Designing a minibinder against Mediator subunit 31

Our target is Mediator of RNA polymerase II transcription subunit 31, from Teratosphaeria.

Target sequence: MASQQPNDGAKARDPDHYGGKSRFELELEVSDQAAFVQALGNPYYLHNLADSKVLYEPEFVAYIKYLRYWSSPEYIKYLSFPGPALKALDLLQEERFRKDMINPMVRDQLVADWSQAAIK

Starting minibinder, 88 residues: MSEETRKDFEKLEELIDELEELVEEGDPENVYTIMDIVLKIVLTIIRLKRRGEISNEELKRLRRRRMRARRKYRGSGMLEKARALENQ

In silico complex, binder last:
Amino acid sequence: MASQQPNDGAKARDPDHYGGKSRFELELEVSDQAAFVQALGNPYYLHNLADSKVLYEPEFVAYIKYLRYWSSPEYIKYLSFPGPALKALDLLQEERFRKDMINPMVRDQLVADWSQAAIK
Amino acid sequence: MSEETRKDFEKLEELIDELEELVEEGDPENVYTIMDIVLKIVLTIIRLKRRGEISNEELKRLRRRRMRARRKYRGSGMLEKARALENQ
């Protein structure tokens, strides 16, 4: 029996995407997305994405818009450090931020800002 | 089928082949590379979906290949994940 992620399948694809999947396989897909969302909280990773020009791809913009569901209570529990990750996800919705990330001074400012937030 | 779509399917085949190779190696230092490959696969699938040029059955087949390789990797990398948590 498949364990469905609410909302995530209803928005992105037709009902056939839920049929036949085992609960274990669906959790693996969620875990893969969680790992990516978690990596967005690393300013060096964000800068690497800008360097490779991924941040400008329309497909990437569509993907990060889809991934906003990780801000809901059902999904935030899968994030070990949700603060920087979800902040990065919000900032990535803005074209200006995506353009700014090529600048290593912007990367370094985020390191300072998010390291301060993580010190508790 | 358009040349763009044919190139996208070729790219998917190459990316999944590379993913399978990295998983066979089992090197825990490949985590960043594996993540980058998975992202490229996802973006290529999104591009095909936006053009209406990939079927649900093709999506299911590609997902099975990727998840099979990923399941092998997770089986060999569980200790790695535990150590990453300990280093936080």

Every structure and every change in binding here is a computer prediction, with nothing measured in the lab.

We begin with R63P, which is predicted to be detrimental to binding. R63, on the binder's third helix, forms a salt bridge with the target's E29. Proline gives that up and rests against the target's E25, while the binder shifts and its R70 reaches the target's L28. Proline has no charge and tends to distort a helix, and either could account for the loss. We keep the starting design.

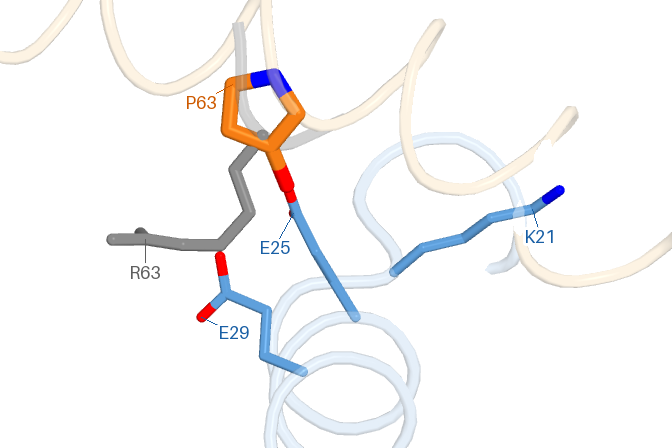
R63P near the target's K21, E25 and E29, with the old side chain in gray, the new one in orange and target residues in blue. The close-ups each come from a single predicted structure, whose polar contacts are dashed; the discussion ignores those that don't recur across predictions.

Round two evaluates L43F+R63Y+Q88F, which hurts predicted binding badly. L43, on the binder's second helix, normally sits against the target's E59, F60 and Y63, while Q88, at the binder's tip, has no stable partner. With the aromatic rings in place, no reliable bound structure emerges. Crowding at 43 and the missing charge at 63 are both plausible causes, but we cannot separate them.

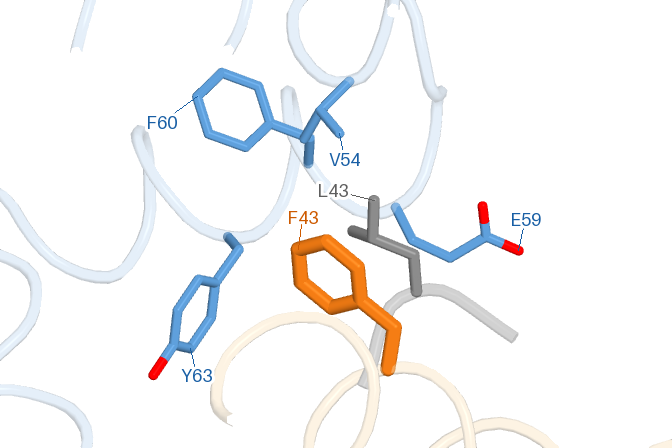
L43F beside the target's V54, E59, F60 and Y63.

For L43V+R63F+Q88E, the computed call is worse. The shorter valine still touches the target's E59 and F60 but no longer reaches its Y63. Phenylalanine loses the salt bridge and finds no lasting replacement, and E88 stays off the interface. The binder moves, bringing its M67 to the target's E25 and its R71 to the target's F24, but these gains apparently do not cover the losses.

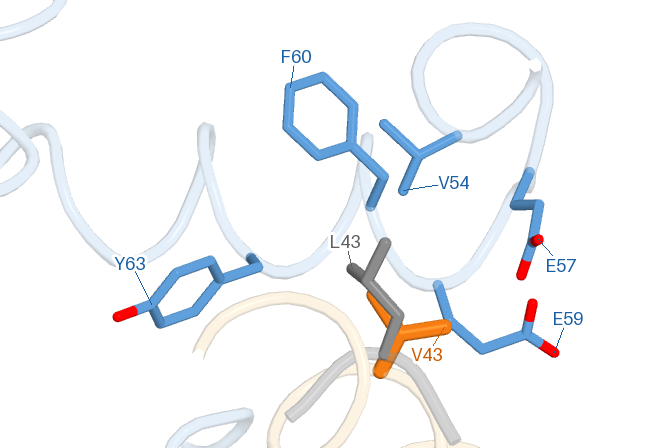
L43V with the target's V54, E57, E59, F60 and Y63.

With the mutant V42L+R47Y+R74S, predicted binding is greatly diminished. In the starting design, the binder's V42 leans on the target's Y63, its R47 pairs with the target's E59, and its R74 grazes the target's S31. The mutant cannot be placed with confidence. It enlarges a packed side chain and removes two positive charges facing an acidic surface, and any of these changes could contribute.

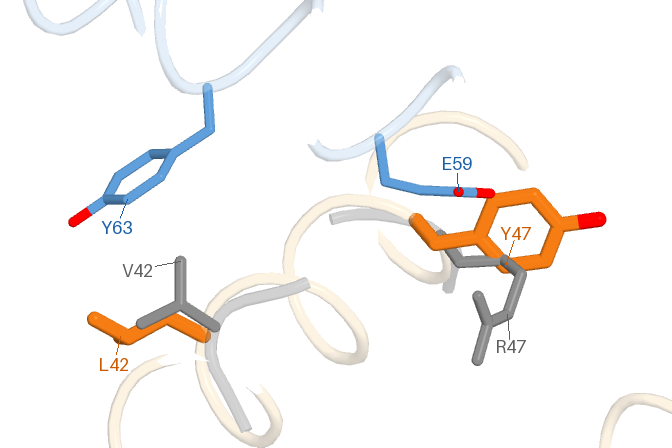
V42L and R47Y near the target's E59 and Y63, with the variant overlaid on the earlier design's pose.

Next comes L79E, and relative to the best design so far, modelled binding improves. Position 79 is on the binder's fourth helix, and neither leucine nor glutamate holds a steady contact with the target. Yet the binder repositions, so that its V38 meets the target's D32 and its R63 forms a salt bridge with the target's E27. The effect seems indirect, and the contacts do not tell us how it arises. We carry L79E forward.

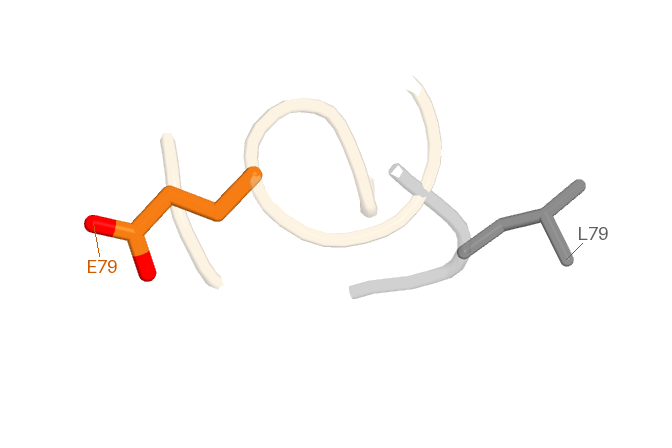
L79E, with the old binder overlaid on the new pose and no target residue near enough to be drawn.

R66H appears, in the prediction, to impair binding. From the third helix, the binder's R66 donates a hydrogen bond to the backbone of the target's E27, and histidine makes no lasting contact. As the binder shifts, its L39 gains the target's V54, but its V38, R50 and L59 lose their contacts with the target's D32, P58 and E27, respectively. Arginine's reach probably helps hold this arrangement together, so R66 stays.

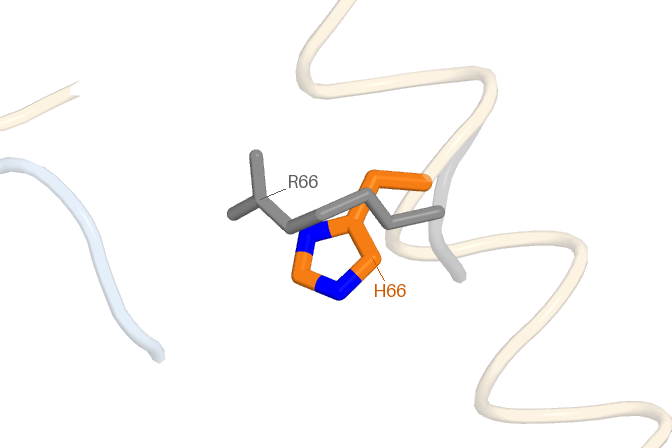
R66H, with the old binder overlaid on the new pose and no target residue within drawing range.

Applied to this binder, V38R+E53M+R70S is predicted to be beneficial. Watch the target's D32. Valine at binder position 38 only lies against it, whereas arginine adds a salt bridge from the second helix. On the third helix, position 70 trades its own salt bridge to D32 for a serine hydrogen bond, and R74 now pairs with that aspartate too. M53, in a binder loop, has no steady partner.

The pose adjusts, bringing the binder's L39 onto the target's F60 and its R71 onto the target's F24, while a few other contacts fall away. Better pairing around D32 is a reasonable explanation, though no single mutation can claim the credit. We keep all three.

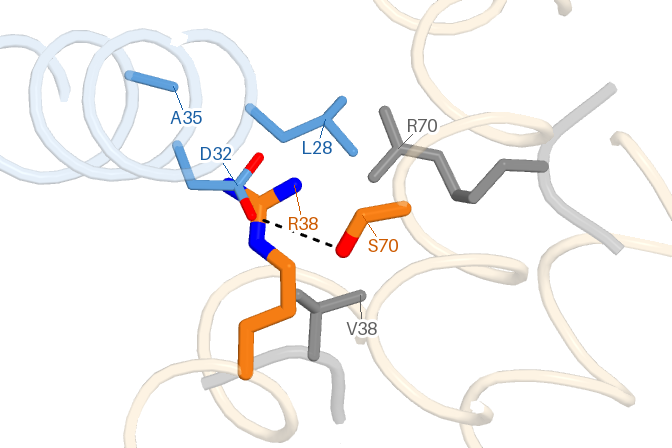
V38R and R70S with the target's L28, D32 and A35.

Now we evaluate M35I, which helps predicted binding. On the binder's second helix, methionine touches the target's A35, A39 and Y45. Isoleucine keeps these and adds the target's F36. Its neighbours settle in too, with the binder's Y32 meeting the target's A39 and N42, and the binder's D36 lying against the target's Y45. A compact, branched side chain seems to fit this hydrophobic patch more snugly than flexible methionine. M35I joins the best design so far.

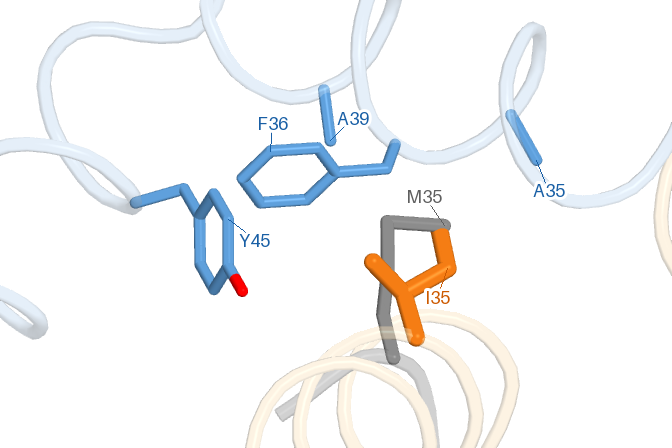
M35I among the target's A35, F36, A39 and Y45.

For R38I+L43F+N87E, the predicted call is much worse. Isoleucine at binder position 38 cannot form the salt bridge with the target's D32 and only brushes its L28. Phenylalanine at 43 keeps leucine's partners and adds the target's V54, while the binder's E87 just skims the target's F81. The binder slides, and its D36, L39 and V42 come away from the target's Y45, F60 and Y63, respectively. New contacts form elsewhere, but they seem a poor exchange for that aromatic packing and the salt bridge.

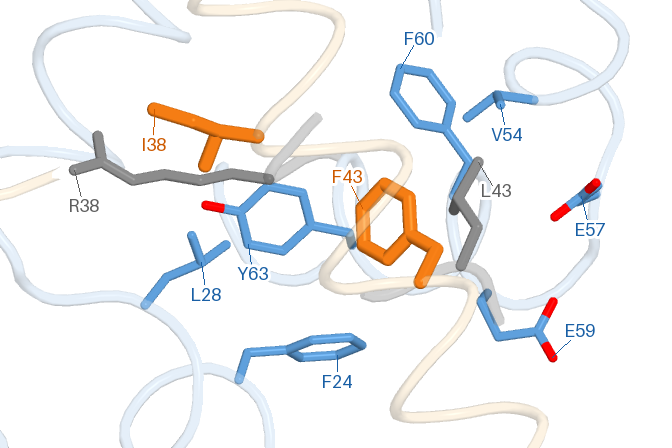
L43F and R38I with the target's F24, L28, V54, E57, E59, F60 and Y63.

In the mutant Y32H+L43V+I46V, expected binding is sharply diminished. The binder's Y32 had covered the target's A39, N42 and Y45, with a hydrogen bond to N42. Farther along the second helix, L43 and I46 had both pressed on the target's E59 and Y63. All three replacements are smaller, and no dependable pose is found. Thinning the packing at both ends of the helix together may simply remove too much.

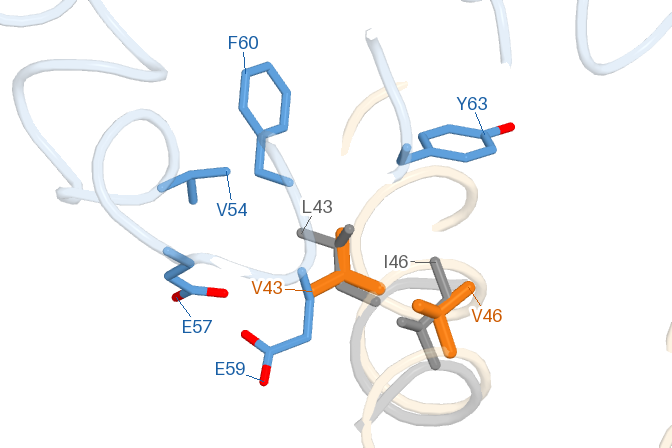
L43V and I46V near the target's V54, E57, E59, F60 and Y63, with the variant overlaid on the earlier design's pose.

With E79D, modelled binding persists essentially unchanged. The binder's E79 by now lightly touches the target's A35, and the shorter aspartate lets that go. The contact therefore seems to matter little, and either acidic side chain serves. We stay with glutamate.

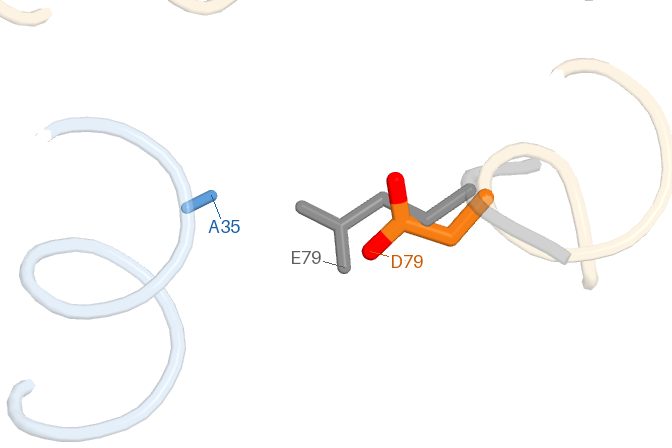
E79D and the target's A35.

D36I appears, by the prediction, to impair binding severely. The binder's D36 lies against the target's Y45 and hydrogen-bonds to it. Isoleucine cannot make that bond and touches the target's N48 instead. The binder's K40 and L43 pick up the target's V54, but its Y32 loses the target's A39 and N42, and its I35 loses the target's A35. Since this is a single mutation, we can infer that the aspartate helps seat this whole end of the helix.

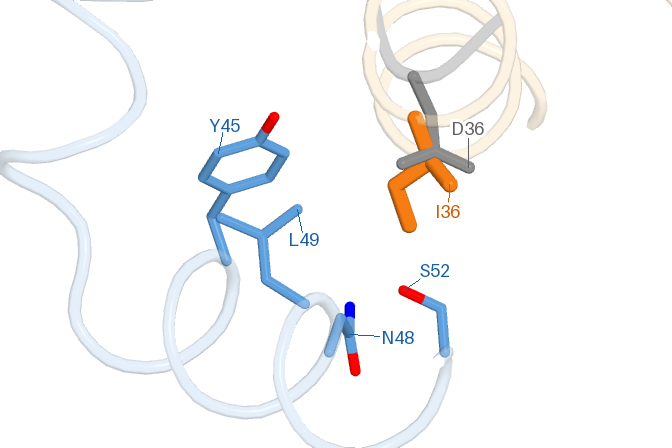
D36I beside the target's Y45, N48, L49 and S52.

Applied to the best design so far, L39F is predicted to be neutral for binding. The binder's L39 nestles among the target's F36, F60 and Y63. Phenylalanine retains them and extends to the target's L49 and V54, while the binder's R63 loses touch with the target's K21. There seems to be room for a ring here, but the extra contacts bring no clear benefit. We keep leucine.

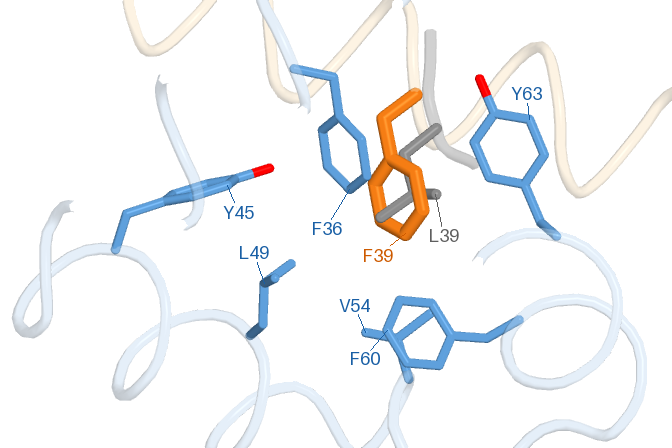
L39F among the target's F36, Y45, L49, V54, F60 and Y63.

We then evaluate R38E+R74K+E79K, which hurts computed binding a great deal. Binder position 38 turns from a partner for the target's D32 into a like charge, and R74 had been touching the target's L28 and hydrogen-bonding to its S31. The mutant adopts a different pose altogether. Its E38 grazes the target's S80, its K74 bonds to the S80 backbone and lies against the target's F81, and its K79 has no stable contact. Repulsion from D32 is a likely contributor, though it is not tested alone.

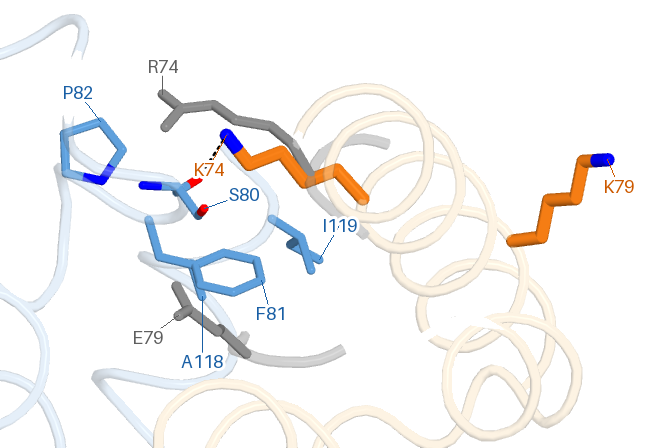
R74K and E79K with the target's S80, F81, P82, A118 and I119, and the old binder overlaid on the new pose.

For R71A, the predicted call is no real difference. On the third helix, the binder's R71 rests on the target's F24, whereas alanine touches the target's L28. The long side chain and its charge seem dispensable, but removing them gains nothing, so R71 remains.

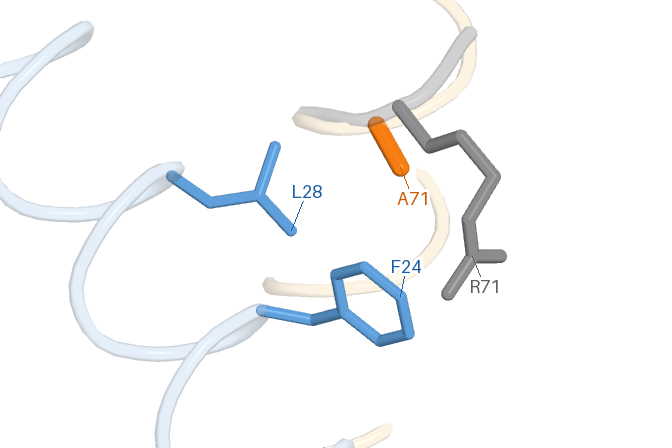
R71A with the target's F24 and L28.

With the mutant L43E, predicted binding is greatly diminished. Leucine's contacts with the target's E59, F60 and Y63 give way to no credible bound pose. Glutamate would put a negative charge against aromatic rings and right beside the target's E59, which probably explains the result. We keep leucine.

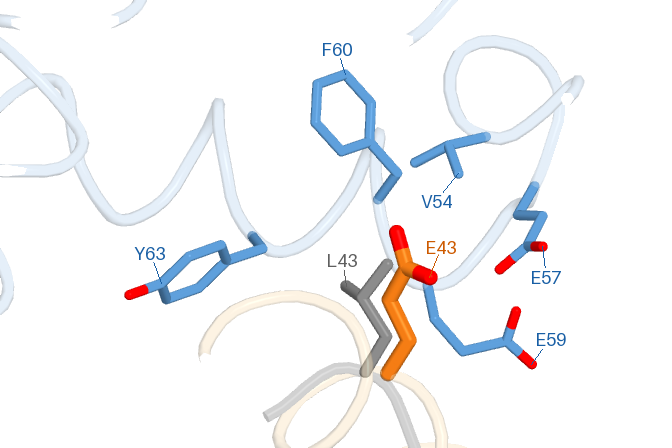
L43E near the target's V54, E57, E59, F60 and Y63, with the variant overlaid on the earlier design's pose.

The best design overall carries M35I+V38R+E53M+R70S+L79E. It is predicted to bind far better than the starting design, and its interface is modelled with confidence.

Final sequence: MSEETRKDFEKLEELIDELEELVEEGDPENVYTIIDIRLKIVLTIIRLKRRGMISNEELKRLRRRRMRASRKYRGSGMEEKARALENQ

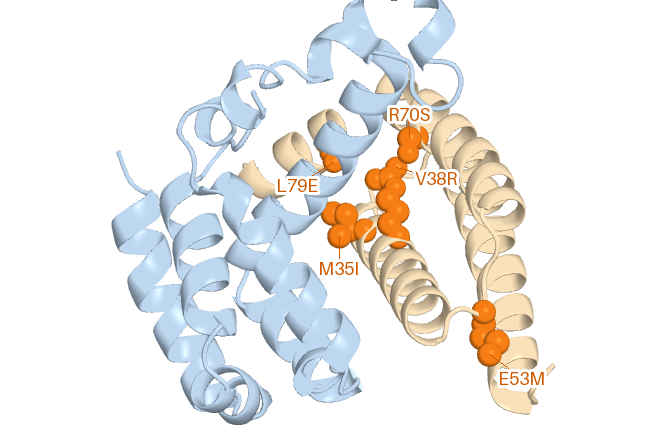
The final complex, with the target in pale blue, the binder in pale orange and side chains that differ from the start as orange spheres.

So what does this target want? The predictions favor a hydrophobic stripe along the binder's second helix. Isoleucine at 35 fits the target's A35, F36, A39 and Y45, with the binder's Y32 alongside. Leucine or phenylalanine at 39 meets the target's F36, F60 and Y63, and the binder's V42, L43 and I46 continue the packing over Y63. Leucine is the favored choice at 43, where every variant fares worse, although only glutamate is tested alone.

Around that stripe, the predictions favor well-placed polar partners: aspartate at 36 for the target's Y45, and arginine at 38 with serine at 70 for its D32. On the binder's third helix, M67 and R74 cover the target's L28, and R74 also bonds to its S31. Binder position 71 tolerates alanine, and 79 does well with an acidic residue, for reasons the contacts leave open.

The predictions argue against a negative charge at 43, isoleucine at 36, proline at 63 and histidine at 66. They also disfavor combinations that remove the arginine at 38 or shrink several packing residues together. Extra contacts alone are no guarantee of better predicted binding, especially when they come at the cost of those polar partners.